# A nanobody against an OB domain protein

A tryptophan in a loop is the most distinctive residue of this site on an OB domain-containing protein from Candidatus Thermoplasmatota. The binder is a 116-residue nanobody, and both chains are numbered sequentially, without antibody numbering.

Target: MTPLDEARGEPLTVGGEVVEVWEKGERLFARLRDDSGEGILVLEGSDRLAAQISGLRPGRRVLLIGVSVSESRGTRWIRLGKWGMIRFTD

Starting nanobody: QVQLQESGGGLVQAGGSLRLSCAASGNTSSIFNTGWYRQAPGKEREFVAGIQGSSTYYADSVKGRFTISRDNAKNTVYLQMNSLKPEDTAVYYCAAFDERSADWYWGQGTQVTVSS

This is the structural model for those sequences.
Amino acid sequence: MTPLDEARGEPLTVGGEVVEVWEKGERLFARLRDDSGEGILVLEGSDRLAAQISGLRPGRRVLLIGVSVSESRGTRWIRLGKWGMIRFTD
Amino acid sequence: QVQLQESGGGLVQAGGSLRLSCAASGNTSSIFNTGWYRQAPGKEREFVAGIQGSSTYYADSVKGRFTISRDNAKNTVYLQMNSLKPEDTAVYYCAAFDERSADWYWGQGTQVTVSS
């Protein structure tokens, strides 16, 4: 498992606590925090719906398996891509 | 521990085909998924194809040309690459996520070179 402050590239497995969830347009965003830092999970389409049905919300703990992480303008963006998944660990 | 070994790379002319193999050994009973990534010179590593249970996944650039499959008896995942193009030239890596260790394991890579 990769700490968020070291997370870059693919595939990665990252984990932590969901501290904020919001929507803009057809995208759902979740701020994830671990001991090292933060990243923002970006979801759309069927991944967005699956996350909402499974109860993605502040206070949940998650493991994100097979994700990609990139950094833009100081923000660490996390995407499921073609085969990434969310596993709740709380 | 899981060890992965790729094979099947080589030099091929554009339009040709290759079949890559990823043989897994060691404690393989908790492998969750297996996939292929590739890295061309000067570029970042990118996803090619993956298999998880009976589900298969492909990068858009290879969909329709590449097929991933698995032989559970041999603990081997295959990547059939058809209609190869020069832009498919890269080192191909197999990677597997093991649930028990919660880690990704990687092979050492196999070179694929597609000439025009």

Every structure and outcome here is computed, with binding judged from modelled complexes rather than measured. Each variant makes changes to the working design, the best nanobody so far, and is compared with it. Target residues are marked as such, and all others are the binder's.

Variant 1. What happens with Phe32 to Leu and Asn33 to Trp in CDR1, plus Tyr58 to Asp in CDR2? Result: it ranks far worse. Phe32 originally rests on target Met85 and Asn33 on target Trp83, while Tyr58 grazes target Lys82. The model finds no reliable placement for the variant, so lost packing at 32 or crowding at 33 are only possibilities.

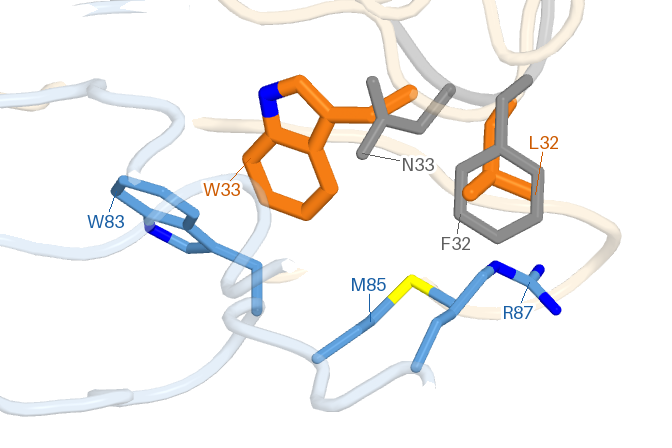
Phe32 to Leu and Asn33 to Trp near target Trp83 and Met85, with old side chains gray, new ones orange and target residues blue. Throughout, dashed lines are the polar contacts of just the one model drawn; only those that persist from model to model count as bonds in the text.

Variant 2. How does the design fare with Thr34 to Leu, Phe97 to Asn, Asp103 to Phe and Trp104 to Leu? Result: predicted binding is greatly reduced, and the pose becomes uncertain. Trp104 in CDR3 normally lies against target Pro11, Leu12, Gly66 and Trp83 and hydrogen-bonds to target Thr13. Leucine offers neither its breadth nor its ring NH, a plausible cost.

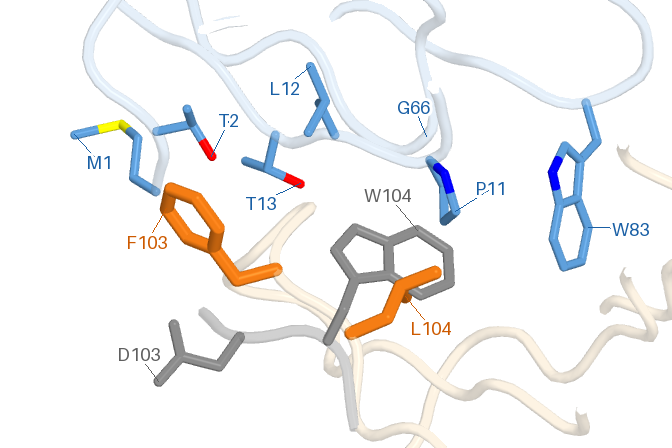
Trp104 to Leu and Asp103 to Phe, overlaid on the earlier pose near target Met1, Pro11 and Thr13.

Variant 3. What about Thr34 to Glu, Gly35 to Trp, Ala59 to Glu and Trp104 to Leu? Result: the variant is much less likely to bind, by the model, which cannot settle on a complex. Besides removing Trp104, it enlarges residues that only skim target Trp83 (34 and 35) and Lys82 (59), where room may be short.

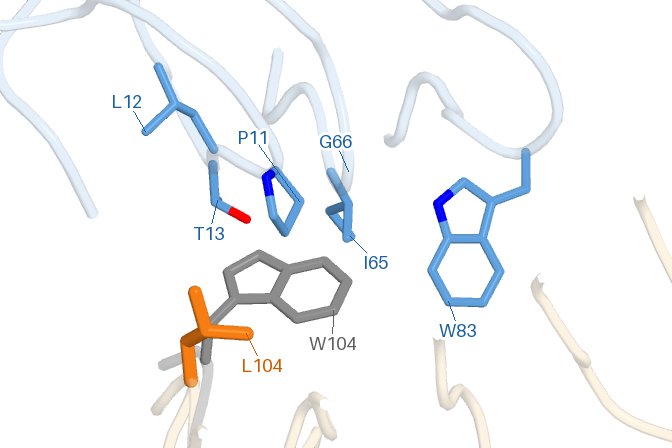
Trp104 to Leu, overlaid on the earlier pose near target Pro11, Thr13 and Trp83.

Variant 4. What follows from Asn33 to Tyr, Tyr57 to Asp and Phe97 to Thr? Result: the changes are expected to hurt badly, and no dependable pose emerges. Tyr57 in CDR2 had leaned on target Trp83, and Phe97 in CDR3 on target Thr13 and Ile65. A small, charged aspartate seems a poor partner for an indole ring.

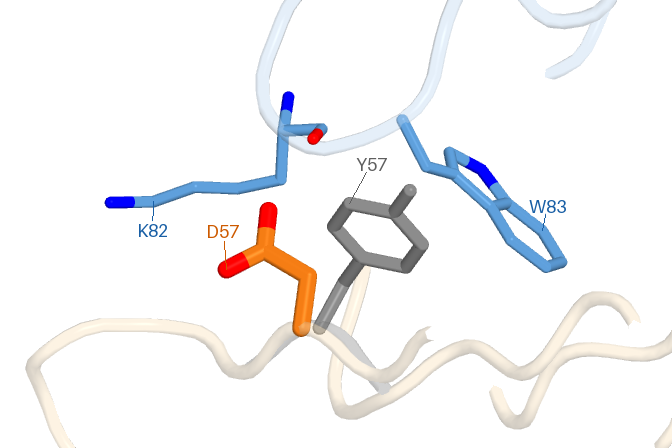
Tyr57 to Asp, overlaid on the earlier pose beside target Lys82 and Trp83.

Variant 5. How do Gly50 to Ala, Tyr57 to His, Phe97 to Tyr and Glu99 to His compare? Result: the variant ranks far worse and has no trustworthy pose. Histidine lacks the negative charge that pairs Glu99 with target Arg87, and the changes at 57 and 97 bring more polar rings to packing sites. Any of these may contribute.

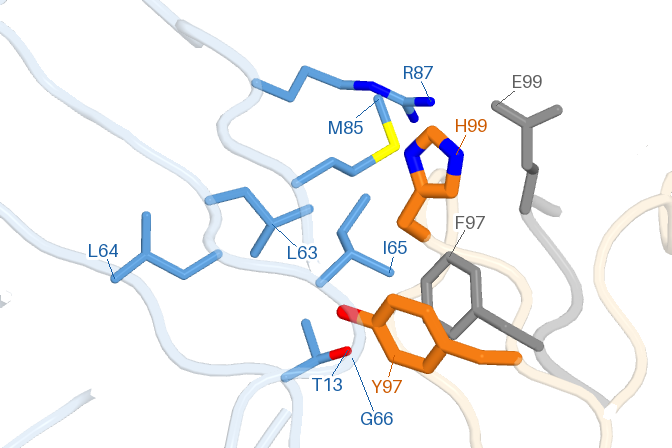
Phe97 to Tyr and Glu99 to His, overlaid on the earlier pose near target Ile65 and Arg87.

Variant 6. What if Phe32 to Asn, Tyr58 to Asn and Phe97 to Asn come together? Result: it ranks better and becomes the working design. Position 32 lets go of target Met85, 97 now only brushes target Thr13 and Ile65, and 58 still grazes target Lys82. Asn33's packing and Glu99's salt bridge also go. In exchange, Gln52 packs against target Trp83 and hydrogen-bonds to its backbone, and Ala102's backbone bonds to target Thr13. The gain may come from this resettling.

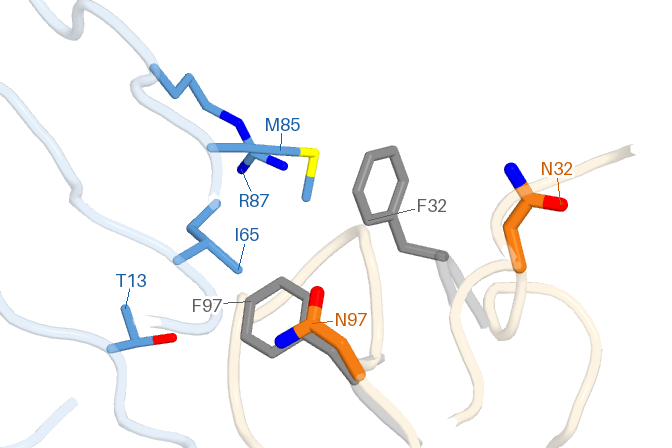
Phe97 to Asn and Phe32 to Asn near target Thr13, Ile65 and Met85.

Variant 7. What do Asn33 to Leu, Gln52 to Glu and Asn97 to Phe do? Result: this is expected to be a much weaker binder. The pose shifts. Leu33 packs on target Lys82 and Trp83, and Glu52 trades its hold on target Trp83 and Met85 for a salt bridge to that lysine. Framework Tyr37 and Arg45 lose their hydrogen bonds to target Trp83 and Glu10, suggesting that the new charge pair draws the binder out of place.

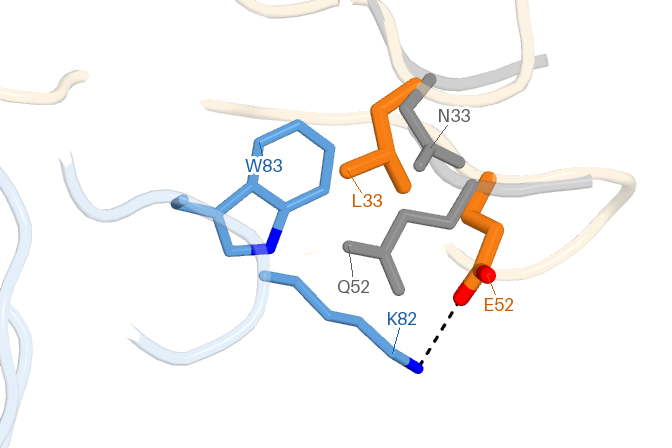
Gln52 to Glu and Asn33 to Leu beside target Lys82 and Trp83, with the old binder overlaid on the new pose.

Variant 8. What comes of Ile51 to Ala, Asn58 to Tyr, Glu99 to Tyr and Asp103 to Ala? Result: predicted binding drops sharply, leaving no credible pose. Asp103 had hydrogen-bonded to the backbone of target Met1, which an alanine side chain cannot do. The other positions barely reach the target, so contacts say little about their part.

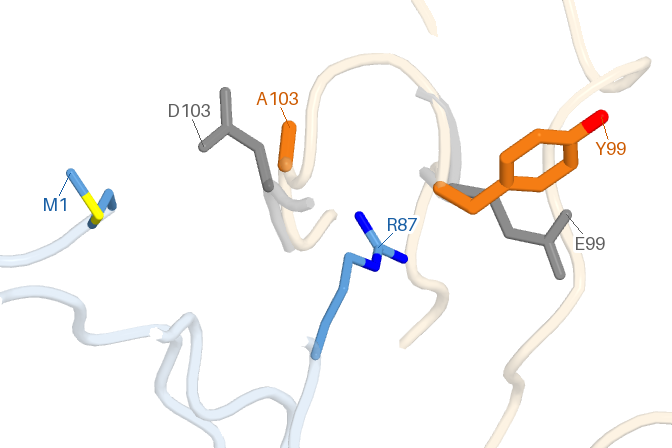
Glu99 to Tyr and Asp103 to Ala, overlaid on the earlier pose near target Met1 and Arg87.

Variant 9. How does the model judge Asn58 to Tyr, Asn97 to Phe and Trp104 to Phe? Result: it ranks the variant far worse and cannot place it firmly. The first two changes restore starting residues, which casts suspicion on 104. Phenylalanine is aromatic but smaller, and cannot hydrogen-bond to target Thr13.

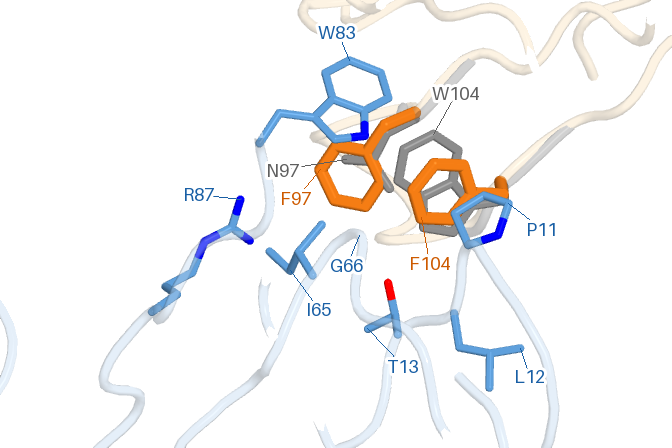
Trp104 to Phe and Asn97 to Phe, overlaid on the earlier pose near target Pro11, Thr13 and Ile65.

Variant 10. And Thr34 to Leu, Glu99 to Tyr and Trp104 to Tyr? Result: these are expected to hurt greatly, and the pose is unresolved. Positions 34 and 99 have only faint contacts to lose. Tyrosine can donate a hydrogen bond, but perhaps from the wrong spot to replace Trp104's bond to target Thr13.

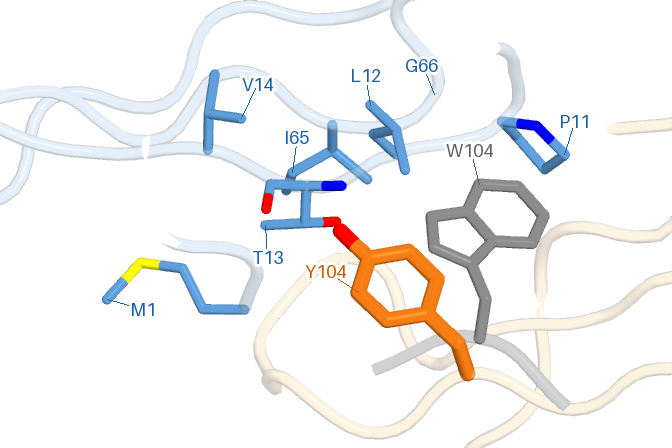
Trp104 to Tyr, overlaid on the earlier pose near target Pro11, Leu12 and Thr13.

Variant 11. What is the effect of Asn32 to Phe, Asn33 to Leu, Asn97 to Phe and Ala102 to Leu? Result: predicted binding is improved, and this is the new working design. Phe32 regains target Met85, Phe97 regains target Thr13 and Ile65, and Leu33 settles on target Trp83. The backbone bond at 102 moves from target Thr13 to the backbone of target Met1, and Glu99 pairs with target Arg87 again. Fuller hydrophobic cover probably outweighs losing Gln52's grip on target Trp83 and Phe47's backbone bond to target Glu10.

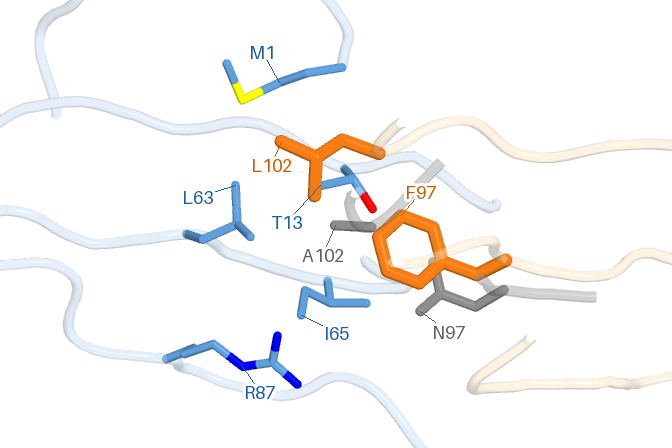
Ala102 to Leu and Asn97 to Phe near target Met1, Thr13 and Ile65.

Variant 12. Where do Gly50 to Ser, Ile51 to Met, Phe97 to Tyr and Leu102 to Met lead? Result: by the model, binding is far less likely, with no convincing pose. Tyr97 brings a hydroxyl toward target Ile65, and Ser50 adds bulk near target Trp83, but the old contacts do not clearly explain so large a drop.

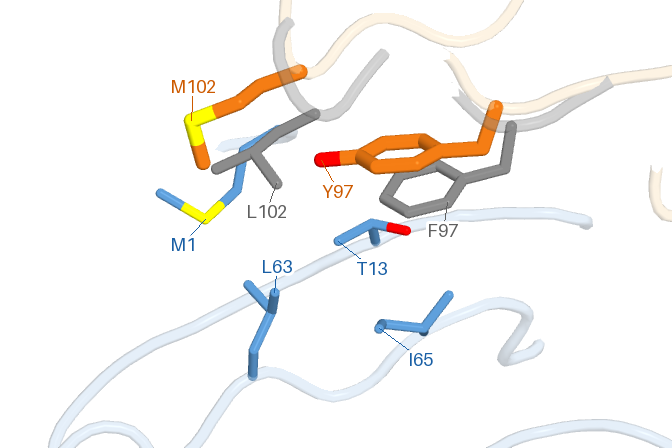
Phe97 to Tyr and Leu102 to Met, overlaid on the earlier pose near target Met1 and Ile65.

Variant 13. What happens with Leu33 to Gly, Tyr57 to Phe and Phe97 to Val? Result: it ranks far worse. Phe57 keeps target Trp83 and adds target Lys82, but Gly33 hardly reaches the tryptophan, and Val97 packs only on target Ile65. Leu102 and Asp103 lose their bonds to target Met1, and Trp104 leaves target Leu12. The smaller side chains may leave CDR3 poorly seated.

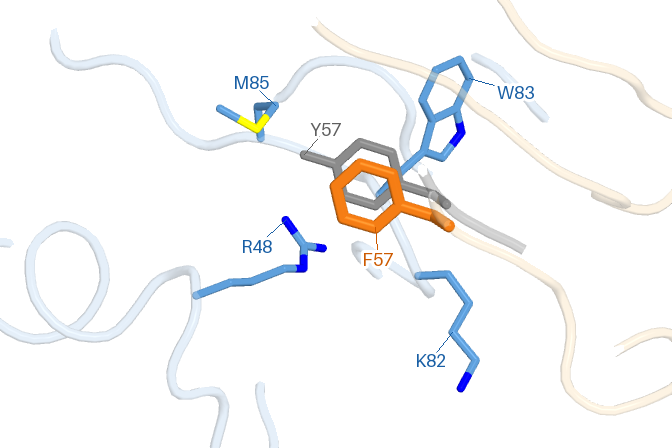
Tyr57 to Phe beside target Lys82 and Trp83.

Variant 14. How about Phe32 to Tyr, Thr34 to Val and Phe97 to Ala? Result: a much weaker binder is expected, and its placement is unclear. Alanine can hardly cover target Thr13 and Ile65, and Tyr32 adds polarity beside target Met85. Yet variant 6 gave up both phenylalanines, so their value seems to depend on context.

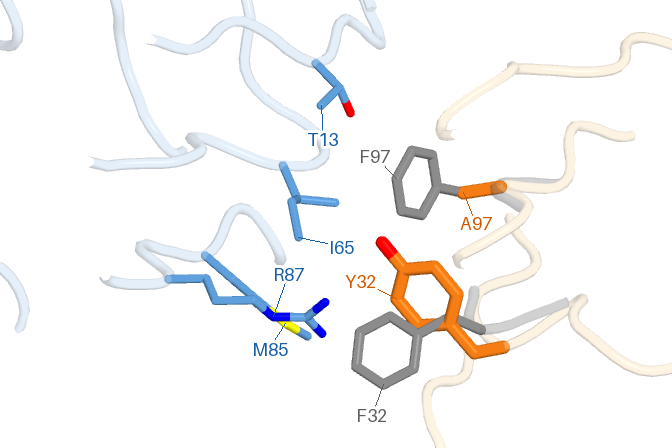
Phe32 to Tyr and Phe97 to Ala, overlaid on the earlier pose near target Ile65 and Met85.

Variant 15. What do Leu33 to Asn, Gln52 to Glu, Asp103 to Gln and Trp104 to Ile bring? Result: predicted binding is much reduced, without a secure pose. Isoleucine is unlikely to reproduce Trp104's flat contact around target Pro11. Charging position 52 against target Met85, or disturbing Asp103's bond to target Met1, may add to the loss.

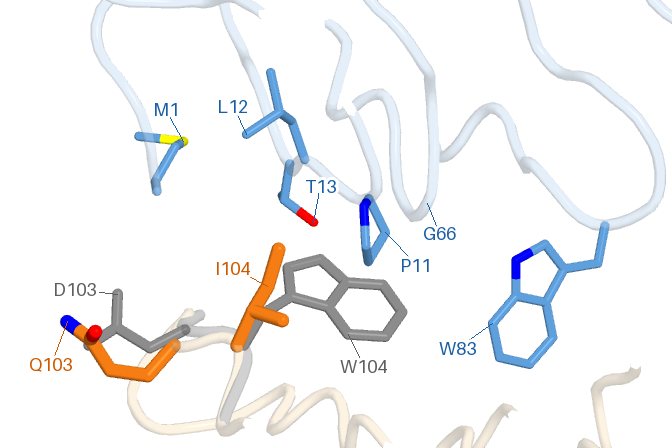
Trp104 to Ile and Asp103 to Gln, overlaid on the earlier pose near target Met1, Pro11 and Thr13.

Variant 16. How do Leu33 to Asn, Phe97 to Leu and Leu102 to Glu turn out? Result: the set is expected to hurt considerably. Asn33 still packs on target Trp83, but Leu97 only skims target Thr13 and Ile65, and Phe32 slips off target Met85. Position 102 swaps its backbone bond with target Met1 for contact with target Leu63, probably an unfavorable neighbor for a charge.

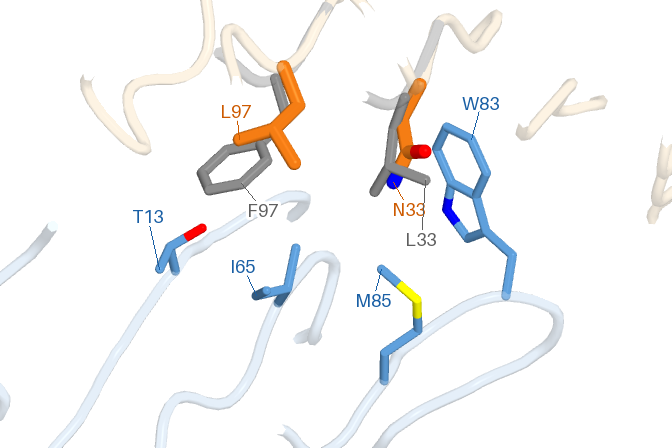
Leu33 to Asn and Phe97 to Leu near target Trp83, Thr13 and Ile65.

Variant 17. What follows from Tyr57 to Val, Asn58 to Arg, Leu102 to Thr and Asp103 to Lys? Result: it ranks far worse, and no firm pose is found. Valine removes a ring from target Trp83, Arg58 may repel target Lys82, and lysine reverses the charge that faces target Met1.

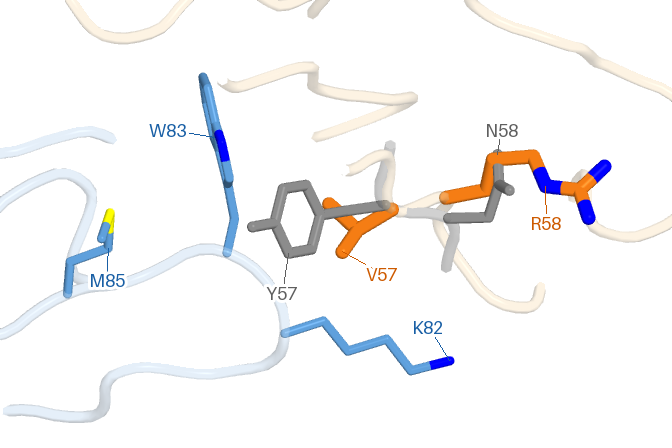
Tyr57 to Val and Asn58 to Arg, overlaid on the earlier pose near target Lys82 and Trp83.

The best design is variant 11, which has a confidently modelled interface and ranks far better than the start. Its net changes are Asn33 to Leu, Tyr58 to Asn and Ala102 to Leu, none tested alone.

Final nanobody: QVQLQESGGGLVQAGGSLRLSCAASGNTSSIFLTGWYRQAPGKEREFVAGIQGSSTYNADSVKGRFTISRDNAKNTVYLQMNSLKPEDTAVYYCAAFDERSLDWYWGQGTQVTVSS

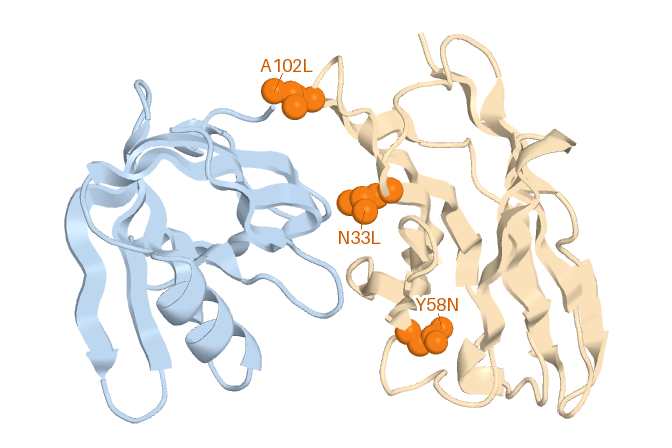
The final complex, with the target pale blue, the binder pale orange and side chains that differ from the start as orange spheres.

The predictions favor surrounding target Trp83 with hydrophobic and aromatic side chains: Leu33, Tyr57, Trp104 and framework Tyr37 and Phe47. Trp104 also covers target Pro11, Leu12 and Gly66 and bonds to target Thr13, while Trp106 adds packing on target Pro11. Phenylalanines at 32 and 97 suit target Met85 and Ile65, though neither is indispensable. Polar support comes from Asp60 with target Lys82, Glu99 with target Arg87, Arg45 with the backbone of target Glu10, and Asp103 and the Leu102 backbone with target Met1.

The predictions argue against replacing Trp104, removing the ring at 57, putting a negative charge at 52 or 102, and enlarging Gly35 or Gly50. Each was tried only alongside other changes, so these cautions remain inferences.